The starting design is a nanobody, and its target is a bacterial toxin.

Target sequence: MADYRLSRLALADLKAIALYTRQTWGLAQAQQYLAELEEMILRLASNSHLGRACDEIRKGYRRIEQRRHVLFYRVRRSSRSAQSETVEIIRILHARMLPGEHLGEE

Starting nanobody: QVQLVESGGGLVQPGGSLRLSCAASGFTFSFYFMNWYRQVPGQGLEWVTSILPGGGTAYADSVKGRFTVSRDNPKSTVSLQMNSLKPEDTGVYYCMADIDPYEEDYHWGQGTQVTVSS

Modelled complex:
């Protein structure tokens, strides 16, 4: 079973999205949208190739859109097992942001 | 009243393991981002790990591969399994809940002491 992790920046992105959505459209909308984002992440953990490669932005990165945001991620494989893939969510950026300005900020 | 109560701290030798637990009450636990922070003596508060309402996790680089956070939403608990403990992990570990749709403040527990020493 594929596993997933969030980078610290992706975690911060999710918390900011939750706060903004709650402040702007209220509790029900925030809960629903966060659930959709988490559901997409779970789908990526189960099938890491659902997104498209975006090596032109950063080698090894992939992306997938969820409504107003783009999830940028990479797939990491364990040297211990051919079955051990981990999806690492790098950033969750608004679709209008320029990816290059945000993806190099490790 | 919102309460977070940590437990499971103690004294352990380097290389050992501990499991911390945080029991939550007074709010809708399943909606919260849950977090572990630690305070090392003489230093500031350090973020350790977070877990999303749906179970996704993030870890500080210093604990990746050694610590595992989990949550049990029906029981309103979050746990931290700490393996391969080092003296540098010594500190007071705090449970924290944030992103509350009904309350806009962060909620902190009182902390539990973890001491890693020979």
């Amino acid at each position: 079973m594929a596993d997933y992790r969030l980078s610290r920046l992706a975690l911060a992105d999710l918390k900011a999205i939750a706060l903004y959505t709650r402040q702007t459209w209220g509790l029900a909308q925030a809960q629903q949208y966060l659930a959709e984002l988490e559901e997409m992440i779970l789908r990526l953990a189960s099938n890491s190739h659902l997104g498209r490669a975006c090596d032109e932005i950063r080698k090894g990165y992939r992306r997938i859109e969820q409504r107003r945001h783009v999830l940028f991620y990479r797939v990491r494989r364990s040297s211990r097992s051919a079955q051990s893939e981990t999806v690492e969510i790098i950033r969750i950026l608004h679709a209008r942001m320029l990816p290059g300005e945000h993806l190099g900020e490790e | 009243q919102v309460q977070l109560v940590e437990s499971g701290g103690g004294l352990v030798q380097p290389g050992g393991s501990l499991r911390l637990s945080c029991a939550a009450s007074g709010f809708t636990f399943s909606f919260y981002f849950m977090n572990w922070y630690r305070q090392v003596p003489g230093q500031g508060l350090e973020w350790v790990t977070s877990i999303l309402p749906g179970g996704g996790t993030a870890y500080a680089d210093s604990v990746k591969g050694r610590f595992t956070v989990s949550r049990d939403n029906p029981k309103s608990t979050v746990s931290l399994q700490m393996n391969s403990l080092k003296p540098e992990d010594t500190g007071v570990y705090y449970c924290m809940a944030d992103i509350d749709p009904y309350e806009e403040d962060y909620h902190w527990g009182q902390g539990t002491q973890v001491t890693v020493s020979s």

Residues are numbered sequentially along each chain, not by an antibody scheme. Every structure and outcome here comes from computation, and nothing has been measured at the bench.

The nanobody sits across a helical face of the toxin and an adjoining strand. From CDR1, F33 nestles among target L11, L14, K15 and L34, while F31 rests on target Q31. Target K15 also takes a hydrogen bond from binder N35 and a salt bridge from D98 in CDR3. In CDR2, L52 lies against target L6, L14 and E38, and the backbones of G54, G56 and T57 hydrogen-bond to target E38, Y4 and L6, respectively. Binder W47, S50 and A58 gather around target L11. This design is the first baseline, and each change is made to the baseline of the moment.

Predicted engagement of the target by the T57S design persists essentially unchanged. T57 pairs backbone to backbone with target L6, whereas S57 only brushes target R5 and L6. Neither that pairing nor the threonine methyl appears essential, and the baseline stays.

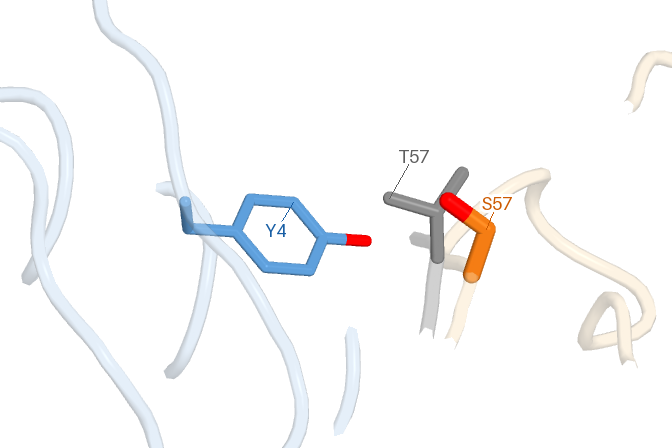
T57S near target Y4, with the old side chain gray, the new one orange and target residues blue. Dashes in these pictures mark polar contacts in a single prediction; the text follows the consensus of the predictions, so the two can differ.

For D100G+P101T, predicted affinity is higher than the baseline's. D100 only grazes target R22, and P101 has no lasting contact. Their replacements also touch lightly, G100 at target K15, A18, L19 and R22, and T101 at L19 and R22, but binder I99 now settles on target L27. A more flexible CDR3 may fit the helices better, though neither change can be credited alone. Both carry forward as the new baseline.

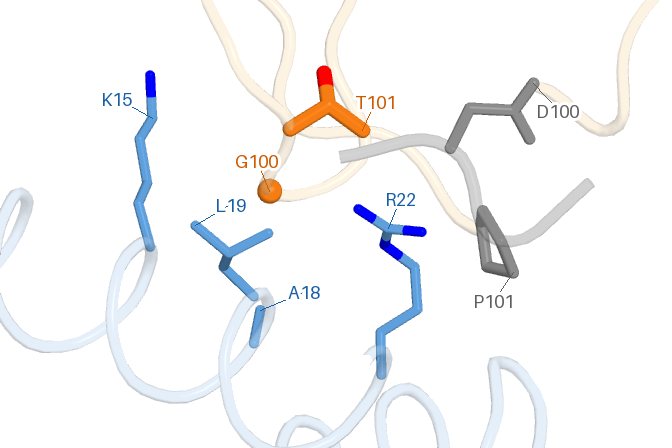
D100G+P101T with target K15, A18, L19 and R22, the old binder overlaid on the new pose.

Next is F31V+S50Y, which greatly diminishes modelled binding. V31 gives up the contact with target Q31 and merely skims R22 and L27. Y50 leaves target L11 for a faint touch on R5 and L6. The pose shifts, parting binder N35 from target K15 and binder W47 from R8 and L11. Tyrosine may be too bulky for the serine's place, but the smaller residue at 31 could also contribute.

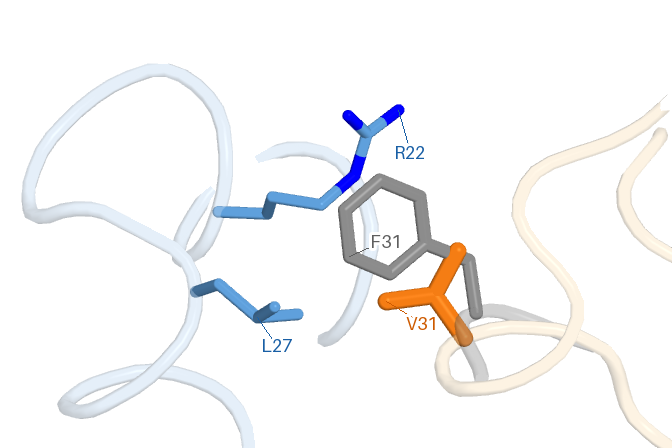
F31V with target R22 and L27, the old binder overlaid on the new pose.

With L52K, the binder is expected to bind far less strongly. Leucine lies against target L6, L14 and E38; with lysine, the binder has no reliable placement at all. The acidic E38 might seem to invite a positive charge, but the neighbouring leucines probably make this spot too hydrophobic for one.

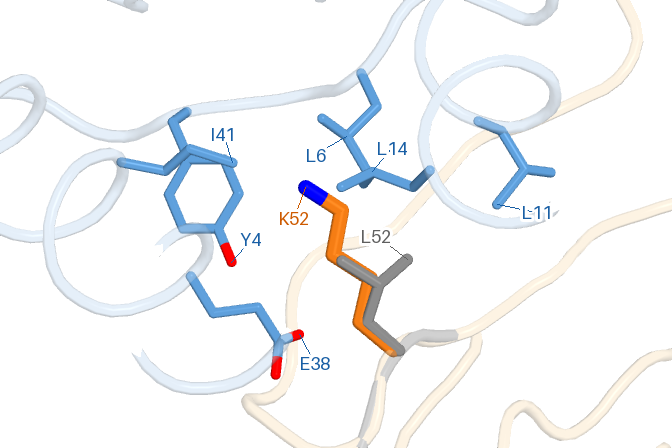
L52K overlaid on the earlier pose, among target Y4, L6, L11, L14, E38 and I41.

Predicted engagement by the L52R+D98Y design wanes sharply. No dependable pose emerges, so the new contacts are unknown. The pair again puts a charge in the leucine's site and also removes the acid that pairs with target K15. Either could be costly.

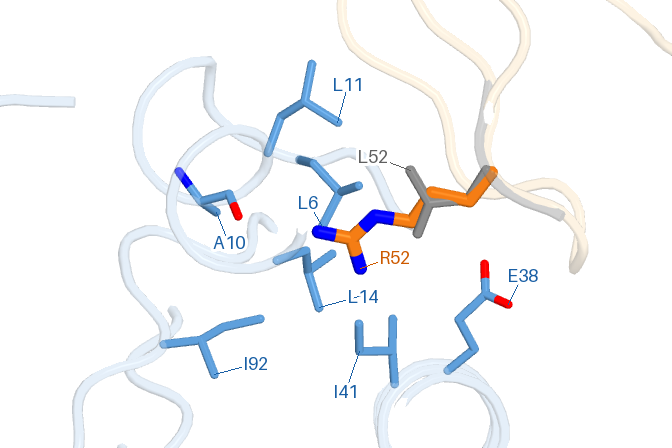
L52R overlaid on the earlier pose, among target L6, A10, L11, L14, E38, I41 and I92.

For F33R+A58S, computed affinity is much lower, and the complex is too uncertain to read. In the baseline, F33 covers a largely nonpolar patch and A58 meets target L6 and L11. Both become polar, and arginine would bring positive charge close to target K15, a plausible but unisolated cause.

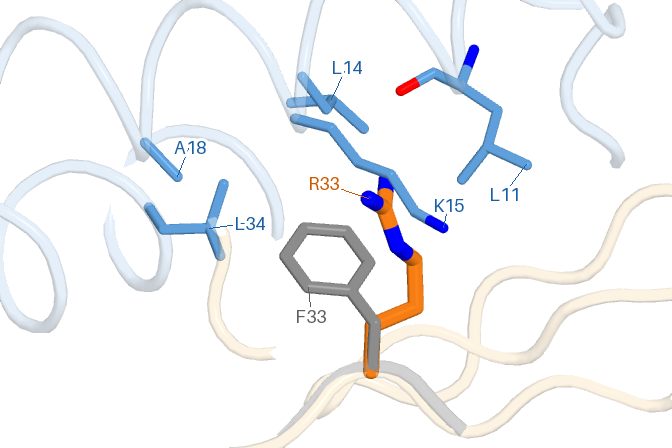
F33R overlaid on the earlier pose, with target L11, L14, K15, A18 and L34.

The next design carries F33I+L52R, and predicted binding is heavily diminished. Again the binder finds no trustworthy position. Isoleucine keeps 33 hydrophobic but lacks the ring's broad face. Since every charged replacement of L52 so far fares this way, the result says little about isoleucine itself.

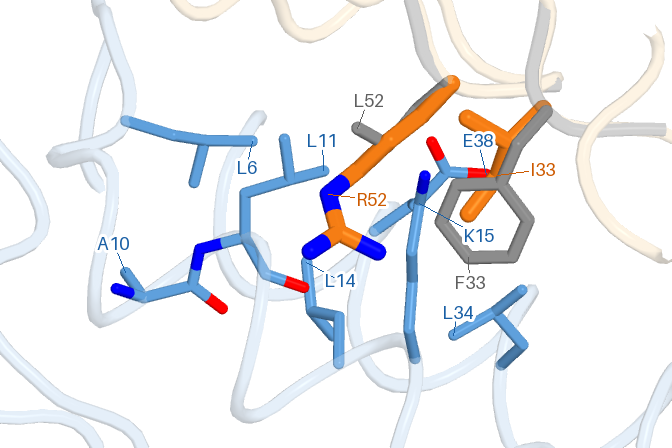
F33I+L52R overlaid on the earlier pose, with target L6, A10, L11, L14, K15, L34 and E38.

Given I99R+G100R, the binder is predicted to hold the target much less tightly. R99 abandons the isoleucine's contact with target L27 and finds no stable partner, while R100 just skims target K15 and L19. Lost hydrophobic contact and added positive charge near target K15 and R22 are both likely penalties.

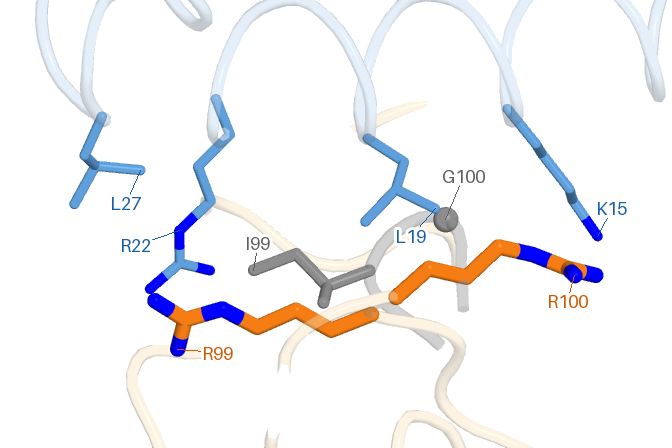
I99R+G100R with target K15, L19, R22 and L27, the old binder overlaid on the new pose.

Predicted engagement by the G56V design intensifies greatly. Glycine offers only a backbone hydrogen bond to target Y4. Valine presses against target Y4, E38 and L42, and its backbone bonds to E38. The loop readjusts: binder G55 gains a backbone bond to E38, T57 takes over the one to Y4, and L52 lets go of target L6. The branched side chain appears to cover nonpolar surface that glycine leaves bare. G56V joins D100G+P101T in the new baseline.

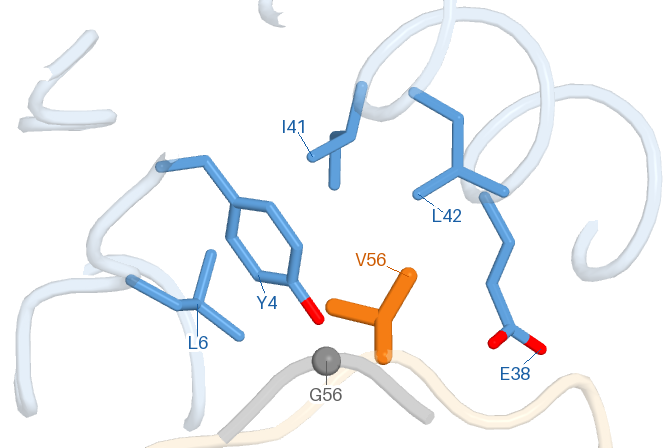
G56V among target Y4, L6, E38, I41 and L42.

For T57M+A58W, modelled affinity is far below this baseline's. M57 keeps the backbone bond to target Y4, and W58 extends alanine's contact with target L6 to R5 and L11. Binder S30 and F31 gain contacts too, but N35 loses target K15, W47 loses R8 and F33 loses A18. The large indole may lever the binder out of its seat, although the methionine's part is not separated.

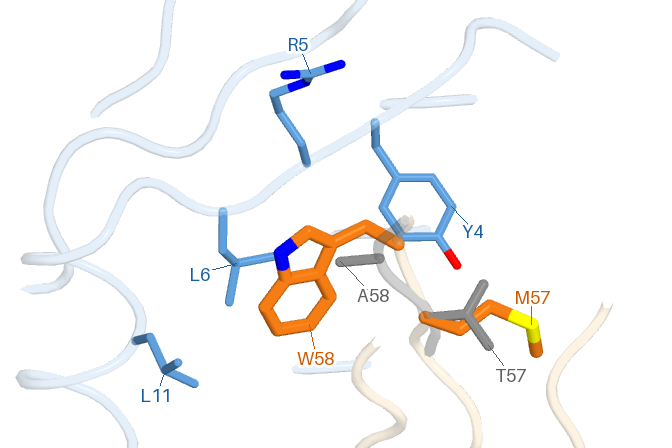
T57M+A58W with target Y4, R5, L6 and L11, the old binder overlaid on the new pose.

The following change is T101A, which leaves predicted binding about the same. In the current baseline T101 hydrogen-bonds to target R22, whereas alanine only brushes target K15 and L19. That bond seems dispensable, perhaps because water can serve the arginine equally well. The baseline keeps threonine.

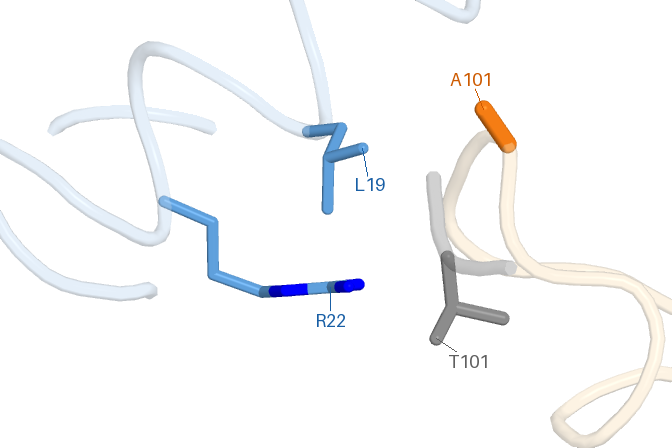
T101A beside target L19 and R22.

With T57I, the binder is expected to bind about as strongly as before. Isoleucine makes the same backbone bond to target Y4 as threonine. Together with the serine result, this suggests that the side chain at 57 matters little. The change is not kept.

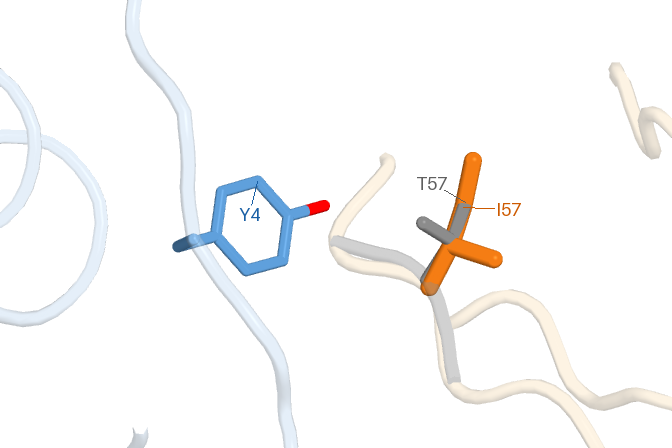
T57I beside target Y4.

Modelled engagement by the F33P+T101V design falls steeply. F33 spans target L11, L14, K15, A18 and L34, but proline reaches only K15. V101 swaps the bond to target R22 for a backbone bond to Q23. Binder Y32 and S50 pick up contacts, yet the D98 salt bridge goes, as do I99 on target L27 and Y102 on target L19. Since alanine is tolerated at 101, the missing ring is the likelier cause.

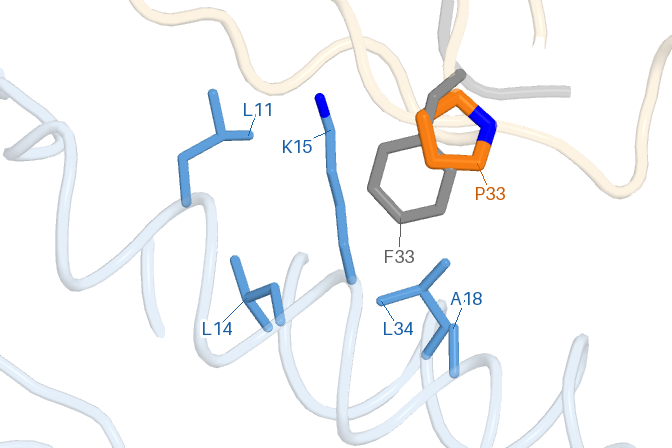
F33P with target L11, L14, K15, A18 and L34.

For F33D+A58P, predicted affinity is much lower, with no credible pose to inspect. Aspartate might in principle pair with target K15, but it would sit among leucines in the ring's place. Proline could also distort the backbone where A58 meets target L6.

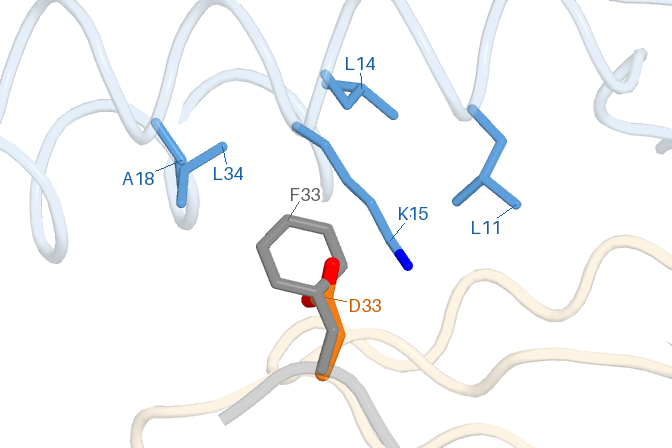
F33D overlaid on the earlier pose, with target L11, L14, K15, A18 and L34.

Then comes G54R, and computed binding is essentially unaffected. Arginine retains the backbone bond to target E38 and lies along A35 and E38, without forming a salt bridge. The position evidently has room for a long side chain but gains little from this one, so glycine stays.

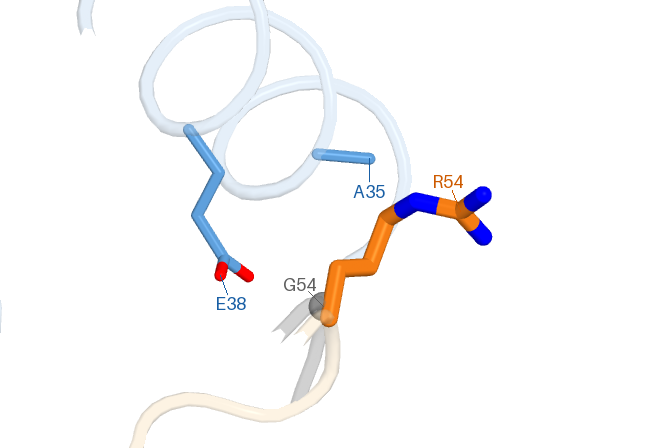
G54R beside target A35 and E38.

Carrying P53D+I99V, the binder is predicted to bind far more weakly. P53 only grazes target E38, while D53 sets a like charge beside it. V99 rests on target R22 instead of L27, and binder F33 comes away from target L11, L14 and L34. Repulsion may be prying the interface open, though the shorter residue at 99 could share the blame.

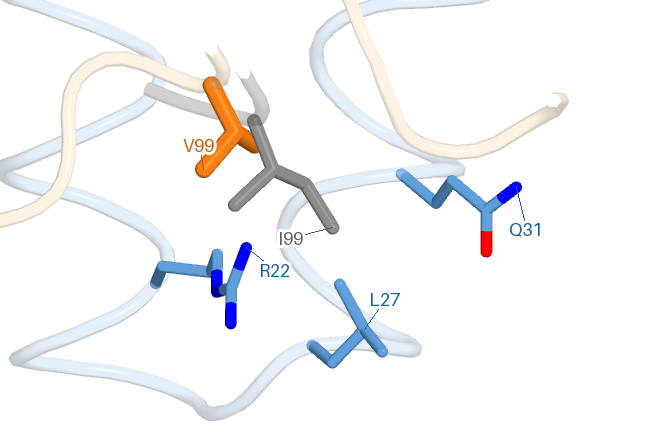
I99V with target R22, L27 and Q31.

Predicted engagement by the F33G+T57F design wanes severely. G33 makes no lasting contact where the ring sat, while F57 keeps the backbone bond to target Y4 and adds side-chain contact with it. The pose moves: binder F31 gains target A18, R22 and A30, but N35 loses target K15, K64 loses R5 and I99 loses L27. Given the tolerance seen at 57, the vacated patch at 33 is the more probable cause.

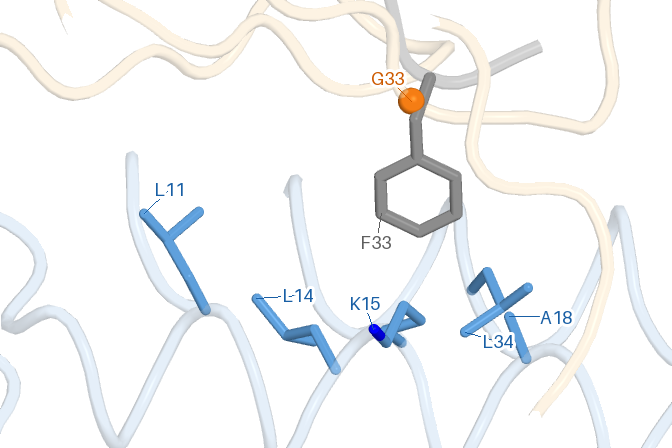
F33G with target L11, L14, K15, A18 and L34.

The best design overall is G56V+D100G+P101T. It has a confidently modelled interface and is predicted to bind far better than the start.

Final nanobody: QVQLVESGGGLVQPGGSLRLSCAASGFTFSFYFMNWYRQVPGQGLEWVTSILPGGVTAYADSVKGRFTVSRDNPKSTVSLQMNSLKPEDTGVYYCMADIGTYEEDYHWGQGTQVTVSS

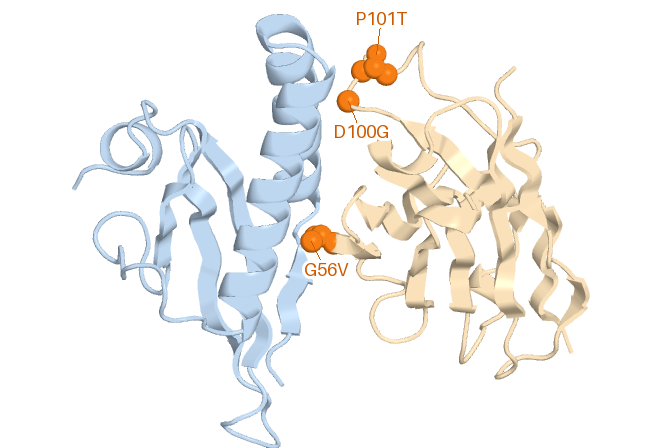
The whole final complex, target pale blue and binder pale orange, with side chains that differ from the start as orange spheres.

Against this target, the predictions favor hydrophobic side chains of fitting size at binder positions 33, 52 and 56. F33 covers the helical patch around target L11, L14 and L34; every design replacing it fares much worse, though always alongside another change. L52 sits against target L14 and E38, and V56, the clearest single gain, meets target Y4 and L42. Around them, the favored design has CDR2 backbone bonds to target E38 and Y4, N35 and D98 holding target K15, and W47 on target R8 and L11. In CDR3 it has I99 on target L27, followed by the small G100 and T101. Positions 54, 57 and 101 accept some substitution with little predicted effect.

The predictions argue most directly against positive charge at 52. From paired changes, they also caution against losing the ring at 33, an acid at 53 beside target E38, arginines at 99 and 100, and large aromatics at 50 or 58. Added contacts are favored only when the existing hydrophobic core and the bonds to target K15 stay in place.